Minibinder design against endoribonuclease L-PSP

The target was endoribonuclease L-PSP from a bacterium of the Terrabacteria group, and the binder was a 93-residue helical miniprotein. All structures and effects on binding described here were computed, not measured.

Target sequence: MNRQHVSTEHAPRPAGHYSQAIIADGVLYTAGQTPHHPNTWELVGTTIEEQTEQAMRNLAAVLDSCGSDFSHVVKATVHLQNPARDFTGFNETYQKFVSHPYPARTTVGSHLGDFLVEIDVVALCPEKTQSR

Starting binder sequence: SATDRLIHFLLAILKVLEKLAGKEDAKKLRKYVKKIVKDAKKGKLKDLEKDAKKFLKVLKKAEKKAKGKKKERIAFLARHAREAVSSYLEAKQ

The site lay on target loops spanning Arg13 to Tyr18, Thr34 to Leu43 and Leu112 to Phe115. The starting binder faced them with helices 1 and 4. Its Phe9, Ile13, Phe76 and His80 gathered around the target's Trp41, while its Lys19 and Arg73 formed salt bridges with the target's Glu42 and Asp114, respectively.

Step 1. S87A/E90D was expected to enhance affinity and became the best design so far. On binder helix 4, Ala87 gave up serine's hydrogen bond to the backbone of target Ala15 but still rested against target Gly16 and His17. The shorter Asp90 kept the hydrogen bond to that histidine without packing on it. Alanine's preference for helices may have helped, though the edits were not tested separately.

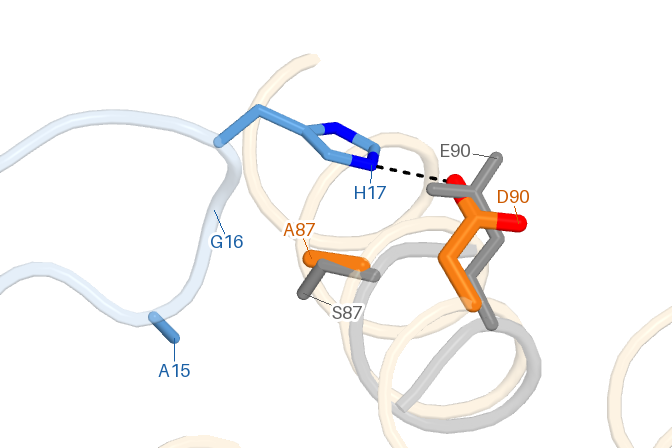
S87A/E90D near target Ala15, Gly16 and His17, with old side chains in gray, new ones in orange and target residues in blue. Throughout, dashed lines are the polar contacts of just the one model drawn; a bond that most other predictions lack is treated as absent in the text.

Step 2. R5E/I36T scored above the best design so far and was kept. Arg5, on binder helix 1, had placed a positive charge near target Arg13. Glu5 only grazed target Ser7 and Arg13, but plausibly removed that repulsion. Binder position 36, on helix 2, made no lasting contact before or after, and its share of the gain was unknown. Binder His80 also picked up contact with target Ala15.

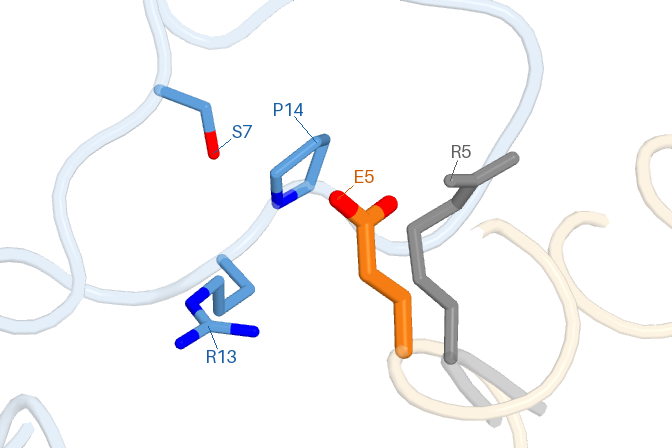
R5E near target Ser7, Arg13 and Pro14.

Step 3. S86V/A87P was expected to reduce affinity and was dropped. Binder Val86 pressed on target His17, which serine had only brushed, while Pro87 lost alanine's contact with target Gly16. Binder His8, Ala12 and His80 lost contacts too. Proline lacks the backbone NH that a helix needs, so it may have distorted helix 4, though valine could also have contributed.

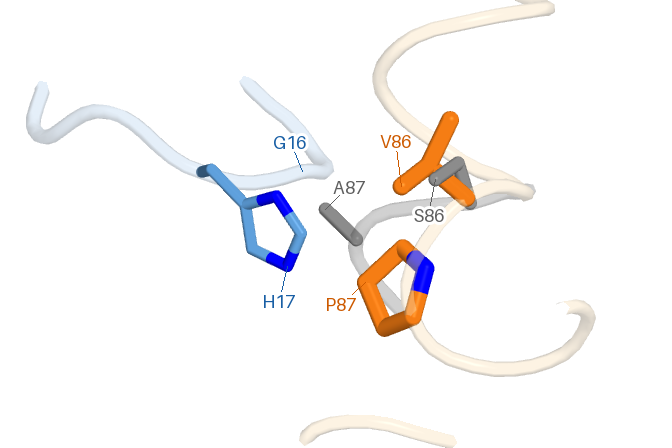
S86V/A87P beside target Gly16 and His17.

Step 4. E83D left predicted affinity about unchanged and was not kept. Glu83, on binder helix 4, had lain against target Gly16 and His17, hydrogen bonding to the histidine's backbone and side chain. The shorter aspartate hardly reached the loop, which suggested that those bonds added little net benefit.

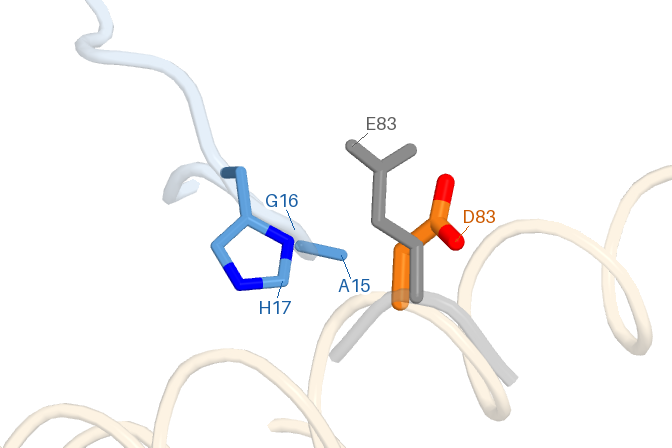
E83D beside target Ala15, Gly16 and His17.

Step 5. V16I scored above the best design so far and replaced it. Val16, on binder helix 1, had packed against target Glu42 alone, whereas isoleucine also reached target Trp41. Its extra methylene group probably covered more of the nonpolar indole ring.

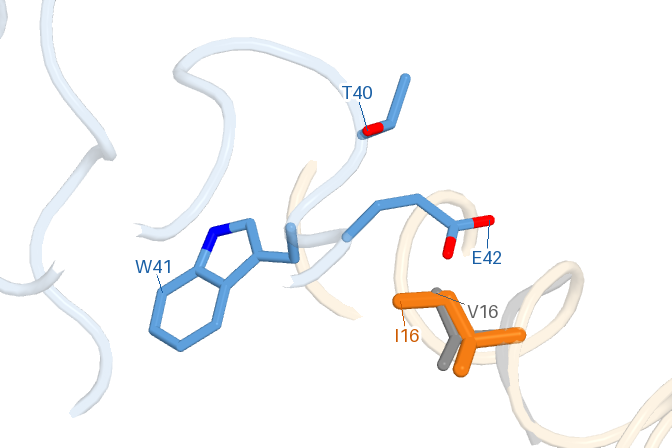
V16I beside target Thr40, Trp41 and Glu42.

Step 6. R73Y/S86K was expected to reduce affinity sharply and was discarded. On binder helix 4, Tyr73 hydrogen bonded to the backbone of target Trp41 and Leu43, but could not replace arginine's salt bridge with target Asp114. Binder Lys86 leaned on target His17, and binder Ile13 lost contact with target Trp41. The missing charge pair was a plausible cause, although neither edit was tested alone.

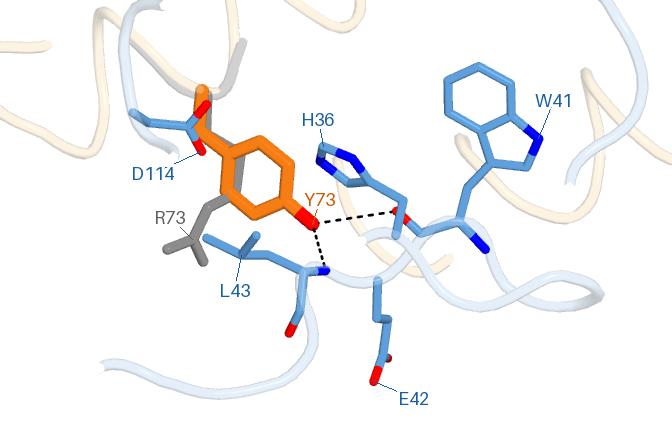
R73Y among target Trp41, Leu43 and Asp114.

Step 7. E72K/A87N scored far below the best design so far and was rejected. On binder helix 4, Glu72 had lain against target Gly113 and Asp114, and Ala87 against target Gly16 and His17. The variant could not be placed reliably on the target, so there were no new contacts to separate the charge reversal from the larger, polar asparagine.

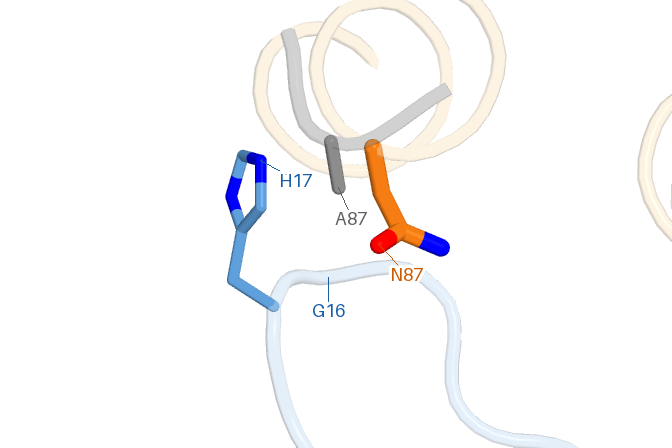
A87N with target Gly16 and His17.

Step 8. H80K was expected to enhance affinity and was carried forward. Lys80, on binder helix 4, preserved histidine's packing against target Ala15 and Trp41 and added a hydrogen bond to target Tyr18. Lysine seemed to suit the spot because its hydrocarbon stem could lie along nonpolar groups while its amine reached a polar partner.

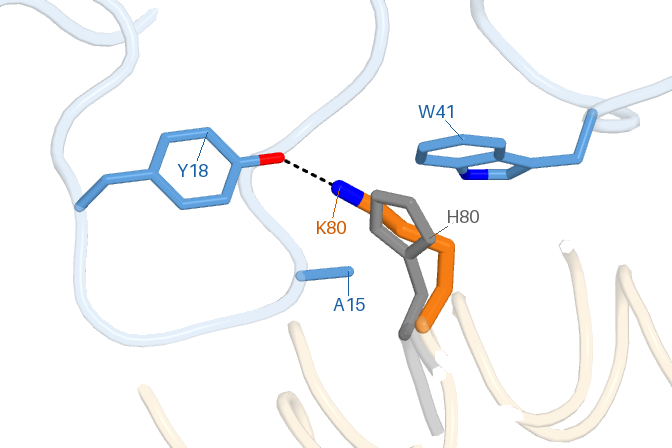
H80K among target Ala15, Tyr18 and Trp41.

Step 9. E5T scored level with the best design so far, so glutamate stayed. Binder Thr5 packed against target Arg13, which Glu5 had only skimmed. Binder His8 and Glu83 gained hydrogen bonds to the target, while binder Lys80 lost contact with target Ala15. A negative charge at binder position 5 therefore appeared dispensable.

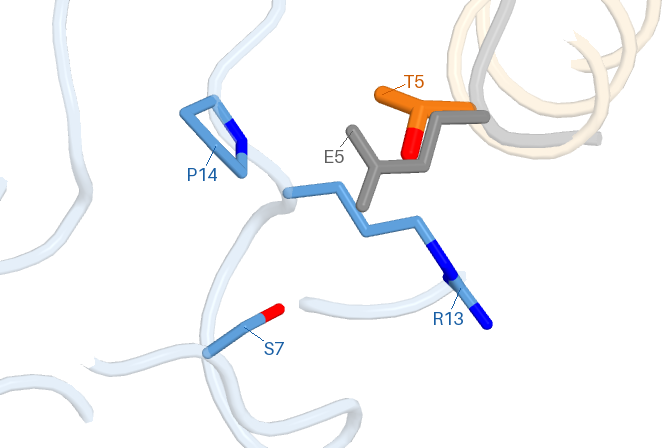
E5T near target Ser7, Arg13 and Pro14.

Step 10. With A84H, predicted affinity fell steeply, and the edit was dropped. Both residues at this helix 4 position packed against target Ala15, and binder Glu72 even gained a hydrogen bond to the backbone of target Asp114. The contacts did not explain the loss, but a ring may have been too bulky for a space that suited a methyl group.

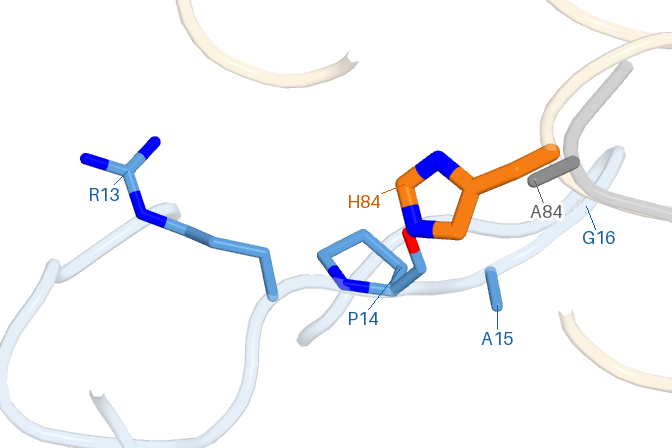
A84H beside target Arg13, Pro14, Ala15 and Gly16.

Step 11. I16H scored far below the best design so far and was set aside. Binder His16 still lay against target Trp41 and Glu42 and added hydrogen bonds to the backbone of target Thr40 and Glu42. However, binder Lys19 lost its salt bridge with target Glu42. The new bonds apparently could not make up for losing both that pair and an aliphatic side chain beside the indole.

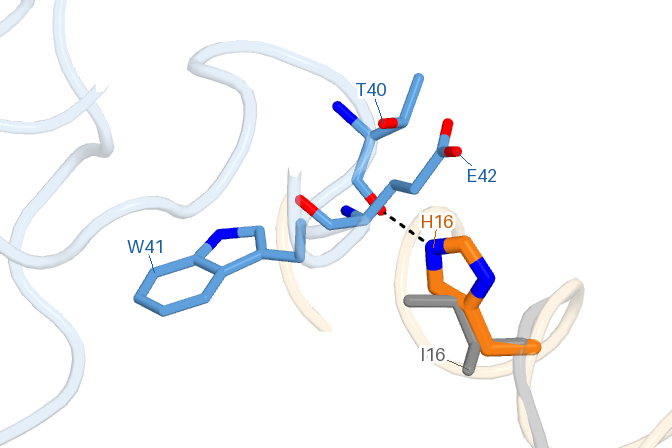
I16H beside target Thr40, Trp41 and Glu42.

Step 12. A12Q/E72N was expected to reduce affinity greatly and was not kept. Gln12, on binder helix 1, touched target Thr40 as alanine had, and binder Asn72 stayed against target Asp114. Only the packing of binder His8 on target Asn39 disappeared, which hardly explained so large a loss. Crowding by glutamine and asparagine's poor helix propensity were both possible causes.

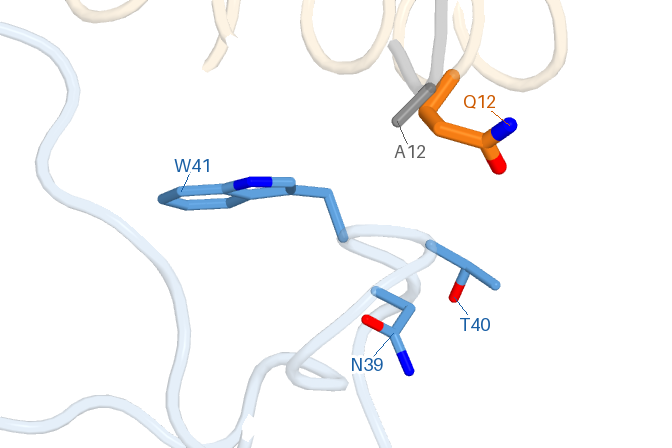
A12Q beside target Asn39, Thr40 and Trp41.

Step 13. E5D/F9Q scored far below the best design so far and was discarded. On binder helix 1, Asp5 formed a salt bridge with target Arg13. Gln9 hydrogen bonded to the backbone of target Pro14 and stayed against target Ala15 and Trp41. Binder Ala12 lost contact with target Thr40, and binder Phe76 with target Trp41. Since position 5 had tolerated threonine, removing the aromatic ring was the likelier cause, though this was not isolated.

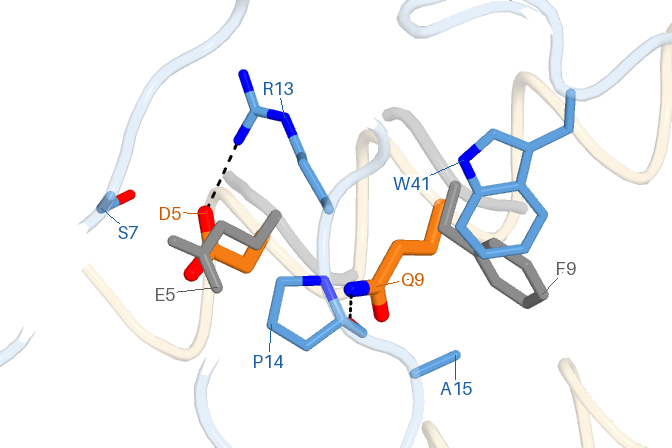
E5D/F9Q near target Arg13, Pro14, Ala15 and Trp41.

Step 14. K69F was expected to reduce affinity, so lysine was retained. Lys69, on binder helix 4, had lightly touched target Asp114, while phenylalanine found no stable partner. The edit may have traded a weak electrostatic attraction for an exposed nonpolar ring.

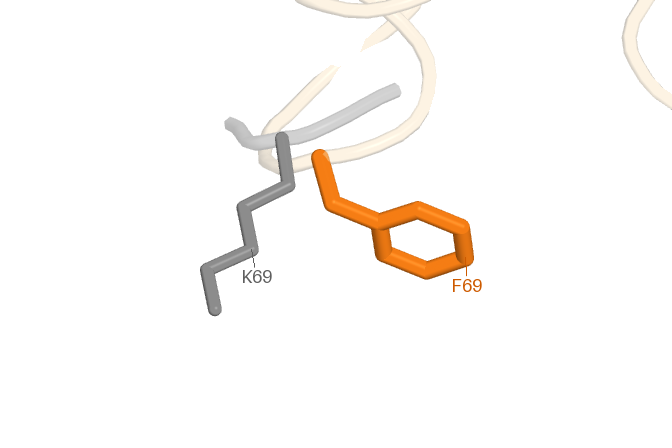
K69F, with no target residue close enough to be drawn.

Step 15. F76W/E83G scored above the best design so far and took its place. On binder helix 4, Trp76 met the same target residues as phenylalanine had: His36, Trp41 and Phe115. Binder position 83 remained at the fringe of the interface, and binder Glu72 gained a hydrogen bond to the backbone of target Asp114. The larger ring probably filled the aromatic patch better, but glycine's share could not be separated.

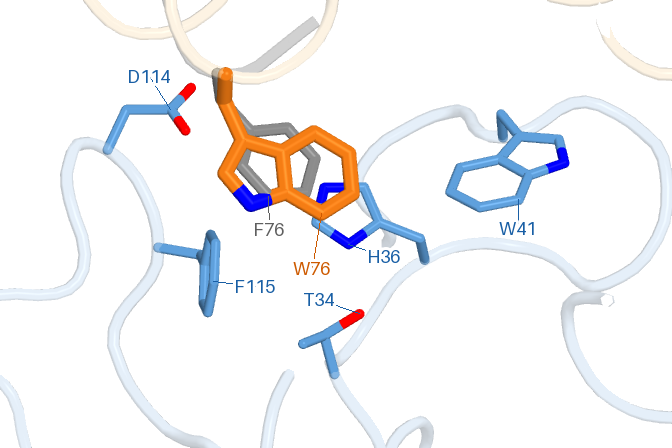
F76W among target His36, Trp41 and Phe115.

Step 16. H8E was expected to enhance affinity and was adopted. His8, on binder helix 1, had packed against target Asn39 and hydrogen bonded to its backbone, whereas Glu8 made no persistent contact with the target. The contacts did not account for the gain, though glutamate's greater helix propensity may have played a part.

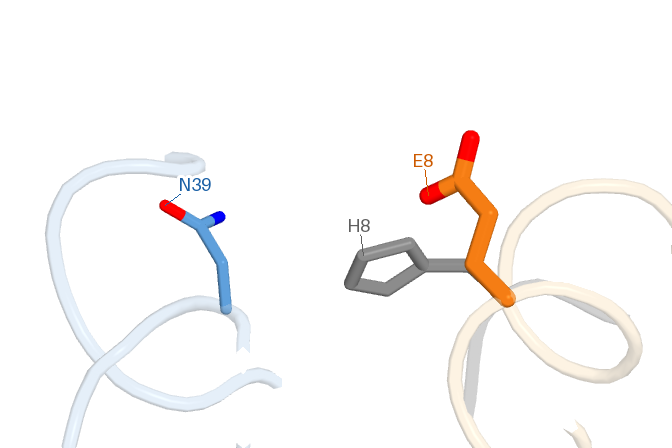
H8E near target Asn39.

Step 17. I16V/G83D scored below the best design so far and was rejected. Binder Val16 kept its contact with target Glu42 but no longer reached target Trp41, undoing the change of step 5. Binder Asp83, like glycine, only brushed the loop around target Gly16. The earlier result pointed to valine, without ruling out a cost from aspartate.

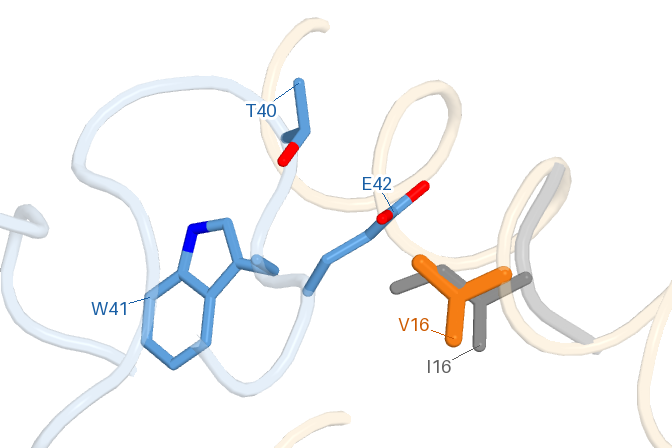
I16V beside target Thr40, Trp41 and Glu42.

Step 18. S86A made no appreciable difference to predicted affinity, and serine stayed. Both side chains at this helix 4 position only skimmed target His17, so the hydroxyl seemed to matter little.

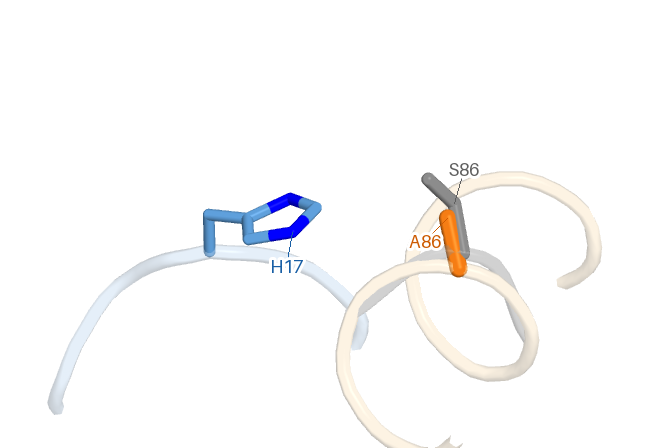
S86A near target His17.

The best design overall was that of step 16, carrying R5E/H8E/V16I/I36T/F76W/H80K/E83G/S87A/E90D. It scored far above the starting binder and had a confidently predicted interface, in which binder Glu5 formed a salt bridge with target Arg13.

Final binder sequence: SATDELIEFLLAILKILEKLAGKEDAKKLRKYVKKTVKDAKKGKLKDLEKDAKKFLKVLKKAEKKAKGKKKERIAWLARKARGAVSAYLDAKQ

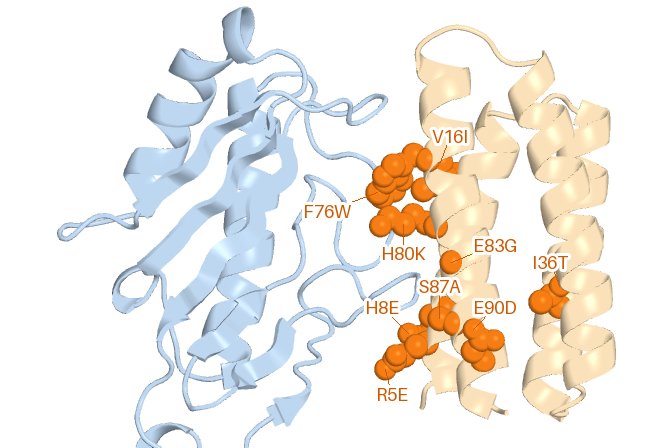
The final complex, with the target in pale blue, the binder in pale orange and side chains that differ from the start as orange spheres.

The predictions favored a binder that surrounded target Trp41 with nonpolar surface: Phe9, Ile13 and Ile16 from helix 1, and from helix 4 a large aromatic at position 76 that also met target His36 and Phe115. Binder Lys80 joined this cluster while hydrogen bonding to target Tyr18. Around it, the favored designs paired binder Lys19 with target Glu42, Arg73 with target Asp114, and Asp90 with target His17. They also kept binder Glu72 against target Gly113 and Asp114, Lys69 nearby, and a negative or neutral residue at binder position 5, facing target Arg13.

Alanine was favored at binder positions 12, 84 and 87, which lay close against the target's loops, while positions 83 and 86 tolerated conservative changes. The clearest things to avoid, by prediction, were histidine at binder position 16 or 84 and phenylalanine at 69. Paired edits also argued, less firmly, against replacing binder Phe9, Glu72 or Arg73, enlarging Ala12, or placing proline or asparagine at 87. Extra hydrogen bonds did not rescue predicted affinity when nonpolar packing or a salt bridge was lost.